Biochemist: The target is a DUF4383 domain-containing protein from Natrialbaceae: MSFTEIRLDEHQSSNRQPSKTQTIVRKFGAFMLSIGILGFVGPAVWGNDNDGFVNIEPGLFLGEFAINGRHSVLHVLVGLLGLQASRDPEAARQYMGFGTLFFGTFAAIGWREFGFERGVHMIGGFALDVWSNVAHTLLAAFSFLTAIKPDSQ

The starting minibinder is: EYSDKELFINLFKFFVKDGFDPDNDDFLDFLKELAKTYKNKTDPEEFLEDVLEELKENPKYELFYELIKKIAEKNGSYAVELLKIIFFVVLR

Backbone model:
């Protein structure tokens, strides 16, 4: 097999349509990045005393779930990792494995520390509430199922 | 200059509707180039100042510049932390 034939095979492989997992991970990454960026935007975070454009204090993202500056940084990280991982089908699957552990750990800690107690709770510098526990649980389950599912298309 | 409402609406459009095409890596590639240029800056204030100036020079990402600038005005250490974490991720 000549060097040219090897290079052509590489180019054809890189020009293939993305796998289903790659598409899922890219959309997930974009979504997480958007939440992370918007989590610094004061009008998007409600229920605190912040009156400026930038919010880093605990509050409710669009009134729905707890977020603060540090939580938003993690969403930016997870989002960017997703966008980068989506460029390779194996990396995309590994990212969903990472997501299982990441979201599962946050969910487990949140359920353990405050369970169904209403309100915003500060755990390890992260603003969490019951709805973030639900979201993280569902994201962990989704990530797990995506990570173990055969990617036959 | 943007009012807070205008900046929020345009940031929402950029990151949720217009800025993230699943088949387009332009923003990620921009962040990688930015990270390569400034990854070795050790002084936090010089790092932040230099990165903000580079962001200002790229009108395609004006909304990202405005957001980072406003975060830096609120808390410079947070802006530095955020940028350094972004750079760490995109250079992997």
């Amino acid at each position: 097999m000549s060097f040219t034939e090897i290079r052509l095979d590489e180019h054809q492989s890189s020009n293939r349509q993305p796998s289903k997992t790659q598409t899922i991970v890219r959309k997930f990454g974009a979504f997480m990045l958007s939440i992370g960026i918007l989590g610094f935007v004061g009008p998007a975070v409600w229920g605190n005393d912040n009156d400026g454009f930038v919010n880093i204090e605990p509050g409710l993202f669009l009134g729905e779930f707890a977020i603060n500056g540090r939580h938003s940084v993690l969403h930016v990280l997870v989002g960017l990792l997703g966008l980068q991982a989506s460029r390779d089908p194996e990396a995309a699957r590994q990212y969903m494995g990472f997501g299982t552990l990441f979201f599962g750990t946050f969910a487990a800690i949140g359920w353990r520390e405050f369970g169904f107690e209403r309100g915003v709770h500060m755990i390890g510098g992260f603003a969490l509430d019951v709805w973030s526990n639900v979201a993280h649980t569902l994201l962990a389950a989704f990530s797990f199922l995506t990570a173990i599912k055969p990617d036959s298309q | 200059e943007y009012s807070d409402k205008e900046l929020f609406i345009n940031l929402f459009k950029f990151f949720v509707k217009d800025g993230f095409d699943p088949d387009n890596d332009d923003f990620l590639d921009f962040l990688k180039e930015l990270a390569k240029t400034y990854k070795n800056k050790t002084d936090p204030e010089e790092f932040l100042e230099d990165v903000l100036e580079e962001l200002k020079e790229n009108p395609k990402y004006e909304l990202f510049y405005e957001l980072i600038k406003k975060i830096a005005e609120k808390n410079g250490s947070y802006a530095v932390e955020l940028l350094k974490i972004i750079f760490f991720v995109v250079l992997r």

Structural biologist: All structures and changes in binding here are computed, not measured.

Biochemist: Suppose we introduce L7Y, where the binder's first helix rests against target F53. What happens to binding?

Structural biologist: Predicted binding decreases, so L7 stays. The mutant has no reliable placement on the target, which leaves the cause uncertain; tyrosine may be too bulky or polar here.

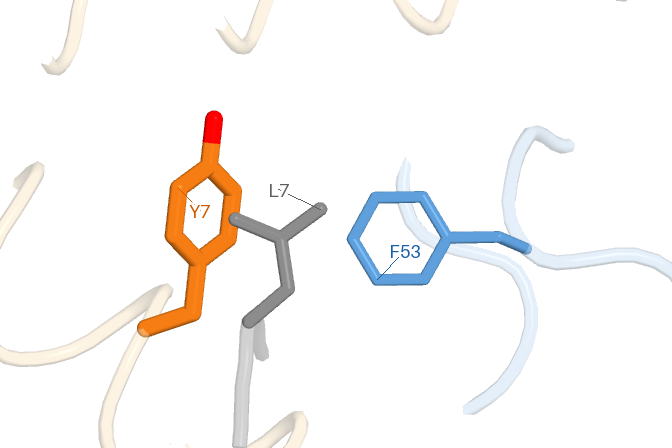
L7Y beside target F53, with the old side chain in gray, the new one in orange and target residues in blue. Each close-up shows one of several predicted models, with close polar atoms joined by dashes; only those that persist from model to model count as bonds in the text.

Biochemist: Binder F15, in the same helix, touches target S34 and I37. Would you classify binding with F15Q as increased, decreased or unchanged?

Structural biologist: Decreased, in the prediction, and no convincing complex emerges. Polar glutamine probably covers the target's I37 less well than an aromatic ring. We keep F15.

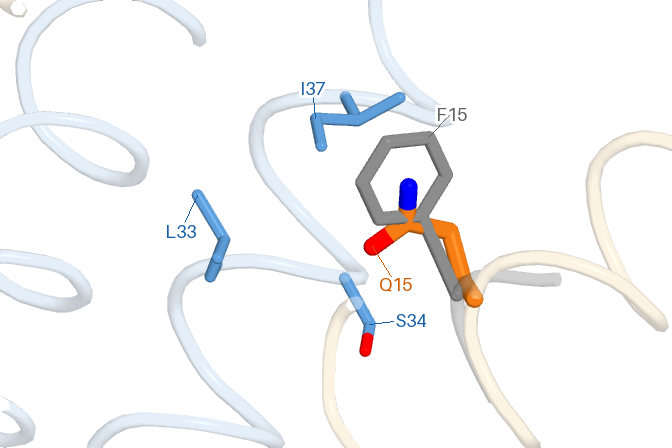
F15Q with target L33, S34 and I37.

Biochemist: What happens when the binder carries I85L, where its fifth helix meets target L77?

Structural biologist: Predicted binding improves greatly, making this the best design so far. L85 still meets L77, while binder L31 gains target L80 and binder L82 gains target V73. Moving the side chain's branch point outward may let these hydrophobic surfaces fit more closely.

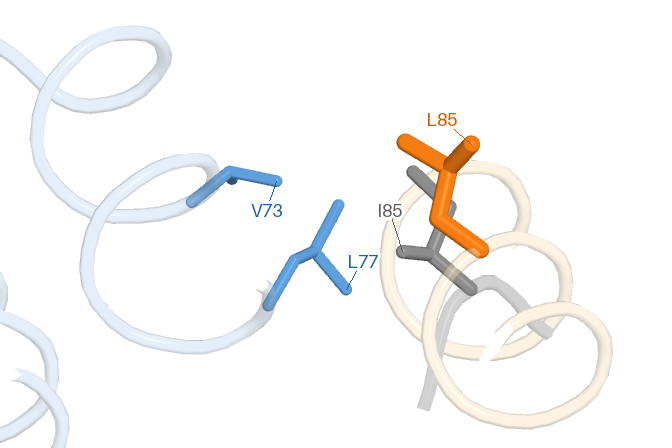
I85L with target V73 and L77.

Biochemist: With I85L in place, say we add G19I. That first-helix glycine has no consistent target contact.

Structural biologist: Modelled binding falls sharply, with no dependable bound arrangement, so the mutation is set aside. This particular sequence may struggle to accommodate a branched side chain there, but there are no contacts to confirm it.

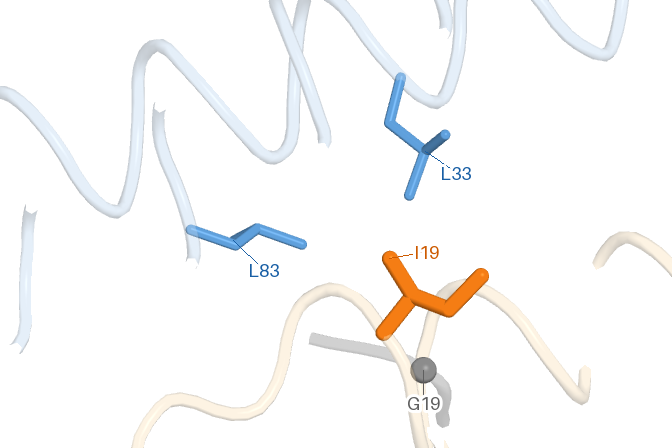
G19I overlaid on the earlier design's pose, with target L33 and L83.

Biochemist: How would you classify V90L? That fifth-helix valine only grazes target Q84.

Structural biologist: As a predicted decrease, so V90 stays. Leucine just brushes target L80 and Q84, while binder L31 and V89 both lose L80. The extra bulk may disturb the neighboring packing.

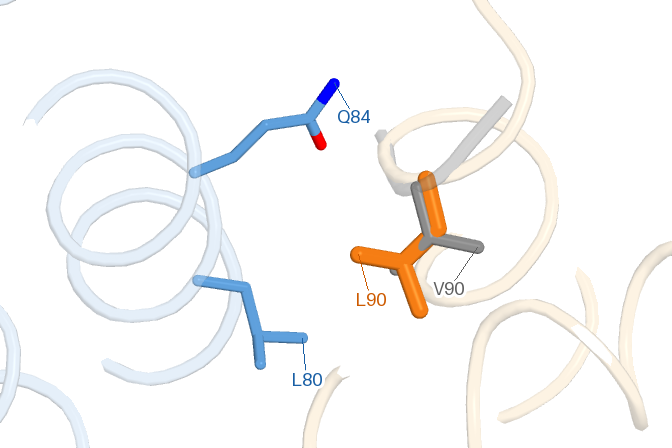
V90L with target L80 and Q84.

Biochemist: What if the binder carries L28S and L67K? L28, in helix two, contacts target L83 and Q84; L67, in helix four, contacts target I37.

Structural biologist: Binding is expected to deteriorate badly, and the binder's position becomes uncertain. Trading hydrophobic contacts for polar or charged groups is a plausible cause, though I can't separate the mutations. Both leucines stay.

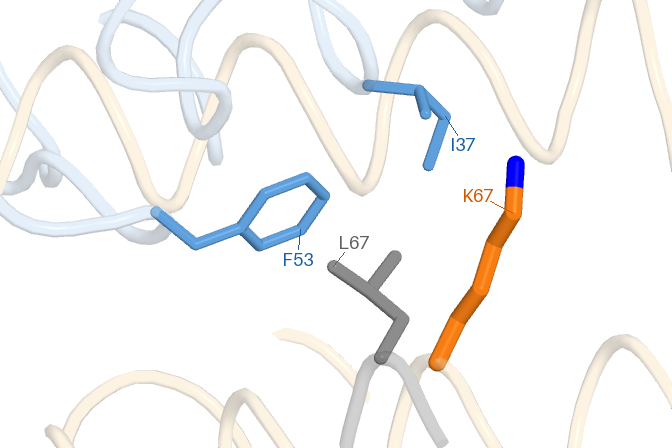
L67K overlaid on the earlier design's pose, with target I37 and F53.

Biochemist: Suppose we introduce F20K, replacing a first-helix ring that lies against target A30, L33 and L83.

Structural biologist: Predicted binding drops steeply. Lysine finds no lasting partner, and binder P22 loses target R26. This nonpolar patch seems to need a large hydrophobic group, so we keep F20.

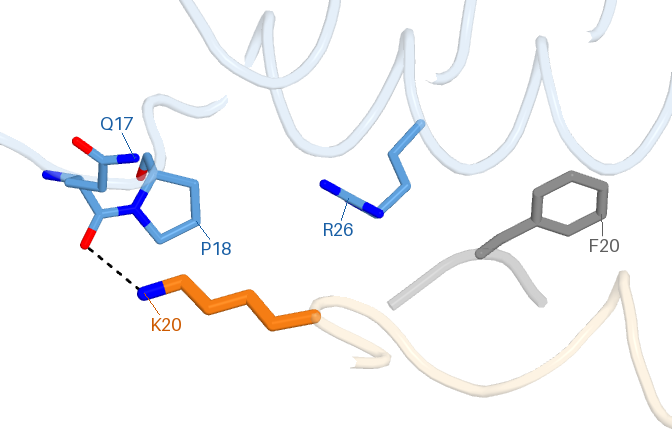
F20K with target Q17, P18 and R26, the old binder overlaid on the new pose.

Biochemist: Binder Y65, in helix four, makes no regular contact with the target. Is binding increased, decreased or unchanged by Y65A?

Structural biologist: Increased, by the prediction, so Y65A joins I85L in the best design so far. Alanine has no regular contact either, but binder K74 gains a hydrogen bond to the backbone of target V54, while binder L67 loses target I37. The benefit looks indirect, perhaps from helix four settling differently.

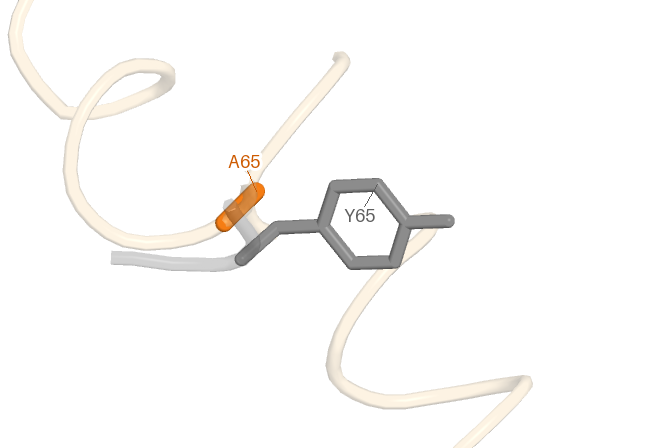
Y65A, with no target residue close enough to draw.

Biochemist: What happens with F20A and V89A together? F20 covers target A30, L33 and L83, and V89, in helix five, touches target L77, L80 and L81.

Structural biologist: Computed binding deteriorates greatly, and neither is kept. Binder A20 only skims target R26, K27 and A30, while A89 retains L80 and L81 but loses L77. Binder L85 loses L77 too. Gains elsewhere, including on target L38, apparently can't replace the lost hydrophobic bulk, though each mutation's share is unknown.

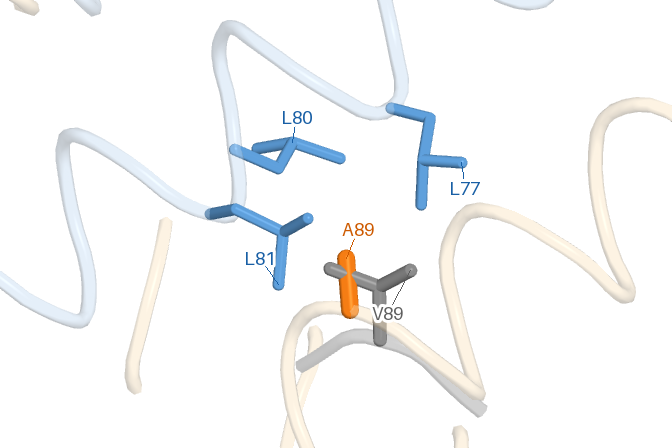
V89A with target L77, L80 and L81.

Biochemist: Say we introduce G19I along with N75D, in the loop before helix five. Neither original residue steadily touches the target.

Structural biologist: Predicted binding increases, and both enter the best design so far. I19 lies against target A30 and L33, a good match for its nonpolar side chain, and its backbone hydrogen-bonds to target R26. Binder Y2, D4 and L7 gain target F53, P43 and V41, respectively, although D4 and F8 leave F53. G19I fared badly before, so its effect seems to depend on N75D, Y65A or both. D75 itself has no steady target contact, and neither new mutation can take sole credit.

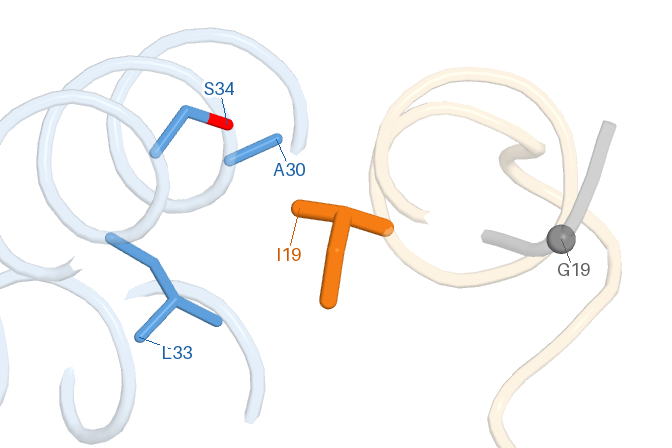
G19I with target A30, L33 and S34, the old binder overlaid on the new pose.

Biochemist: How would you classify I9K with N10K, at first-helix positions without stable target contacts?

Structural biologist: Modelled binding is decreased, so both are dropped. Neither lysine engages the target; binder Y2 loses target F53, and binder L7 loses target V41 and P43. Adjacent positive charges might unsettle the helix.

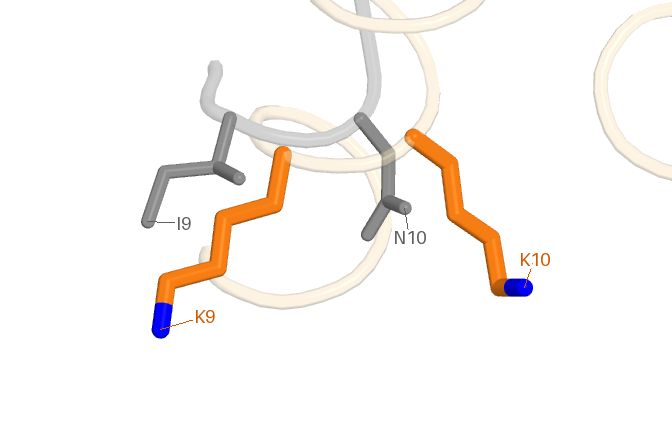
I9K and N10K, with no target residue near enough to show.

Biochemist: What happens when the binder carries P44D? That proline is in helix three, with no steady partner on the target.

Structural biologist: Binding is predicted to be much weaker, so P44 stays. Aspartate has no partner either, yet the recently gained contacts of binder Y2, D4 and L7 disappear. Proline's rigidity may help shape the binder, but the contacts offer no direct explanation.

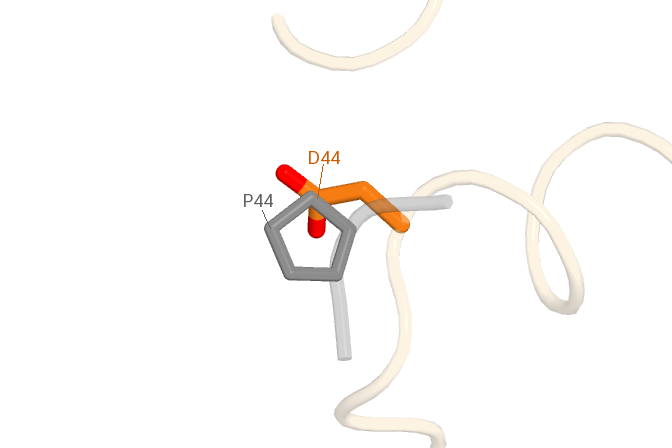
P44D, with no target residue within drawing range.

Biochemist: Suppose we introduce E45K next door, where the glutamate also lacks a consistent target contact.

Structural biologist: Computed binding falls greatly, and we keep E45. Lysine makes no lasting contact, and the same Y2, D4 and L7 contacts go. Reversing the charge could upset interactions within the binder, though that is conjecture.

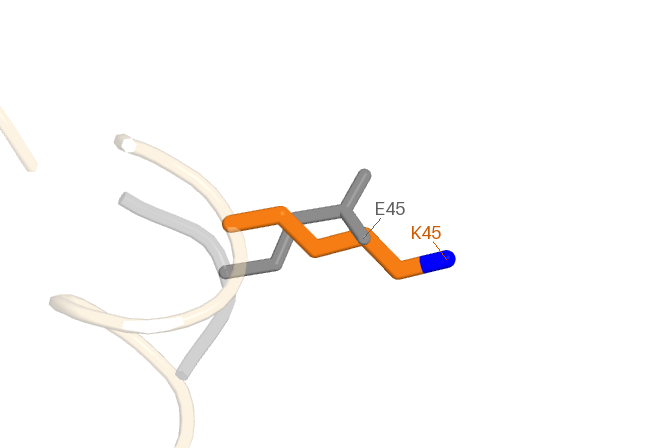
E45K, with no target residue close enough to appear.

Biochemist: Binder F8 touches target L38, P43 and A44, and binder V89 touches target L77, L80 and L81. Increased, decreased or unchanged with F8M and V89F?

Structural biologist: Decreased, according to the prediction, so neither carries forward. M8 shifts to target V41 and F53, and F89 retains only L77. Both replacements are hydrophobic, which suggests that shape matters too, but either could be responsible.

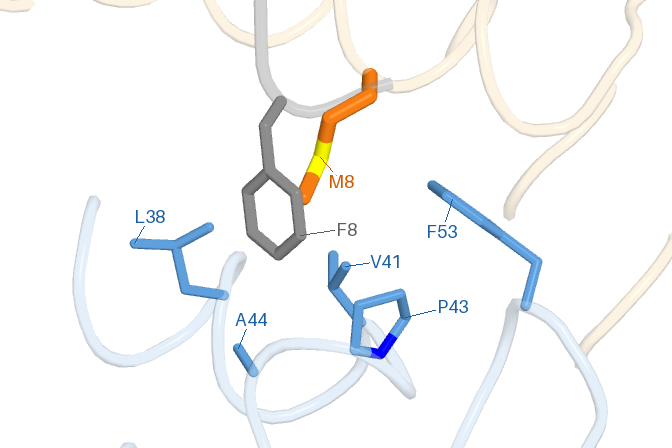
F8M with target L38, V41, P43, A44 and F53.

Biochemist: What happens with K70L, where the binder's fourth helix lies against target F53 and V54?

Structural biologist: Predicted binding weakens, so K70 stays. Leucine keeps V54 but loses F53, and binder Y2 and L7 also lose contacts. Lysine's long carbon chain may provide reach that leucine lacks.

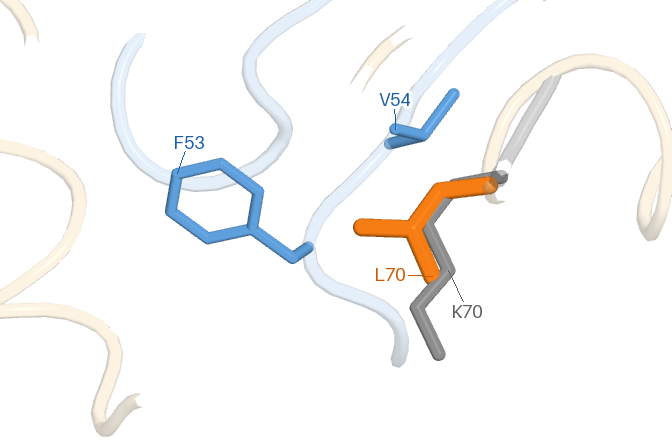
K70L with target F53 and V54.

Biochemist: Say we introduce Y2M, near the binder's N terminus, together with L67A. Both original residues now contact target F53.

Structural biologist: Modelled binding drops sharply, leaving no trustworthy placement, and neither is kept. Removing a ring and shortening a leucine probably weakens packing around F53, although their separate effects are unresolved.

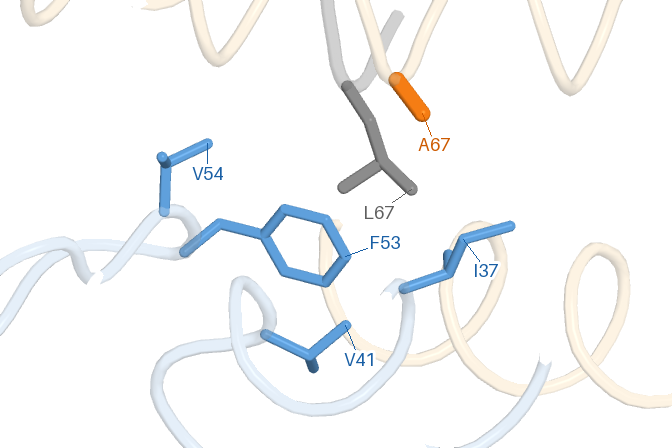
L67A with target I37, V41, F53 and V54.

Biochemist: Which design is best overall?

Structural biologist: The one carrying G19I, Y65A, N75D and I85L. It is predicted to bind far better than the start, with a confidently modelled interface.

Its sequence is: EYSDKELFINLFKFFVKDIFDPDNDDFLDFLKELAKTYKNKTDPEEFLEDVLEELKENPKYELFAELIKKIAEKDGSYAVELLKLIFFVVLR

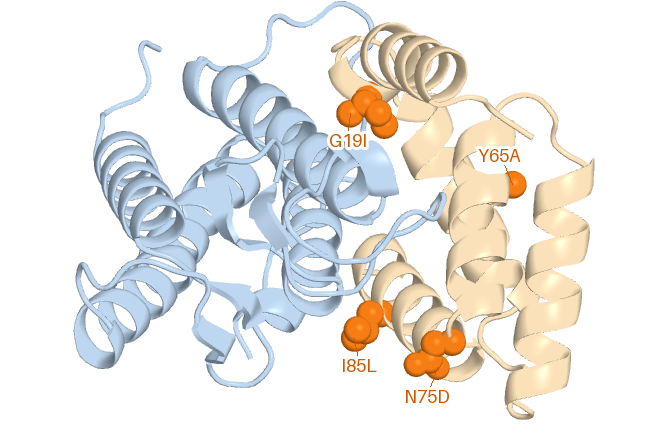
The final complex, with the target in pale blue, the binder in pale orange and side chains that differ from the start as orange spheres.

Biochemist: What does this target want from a binder?

Structural biologist: The predictions favor a broad, closely fitted hydrophobic face. In the binder's first helix, that means aromatic F8 against target L38, P43 and A44, F15 against target S34 and I37, and F20 against target A30, F31 and S34. Binder I19 fits alongside, but is favored only in the design that also has A65 and D75. In helix five, leucine at 85 and valines at 89 and 90 suit the target's patch of L77, L80 and L81. Target F53 is best surrounded by the binder's aromatic Y2, aliphatic L7 and L67, and long-chained K70.

The model also pairs the binder's acidic D25 with target R26 and R87, and D29 with R87, while binder Y78 hydrogen-bonds to the target backbone at G69 and R70, though those binder positions remain untested.

The predictions argue against making the hydrophobic contacts polar or very small, and against extra bulk at binder positions 7 and 90. They also disfavor the lysine pair at 9 and 10, aspartate at 44 and lysine at 45, so a position without target contacts is not necessarily free to change.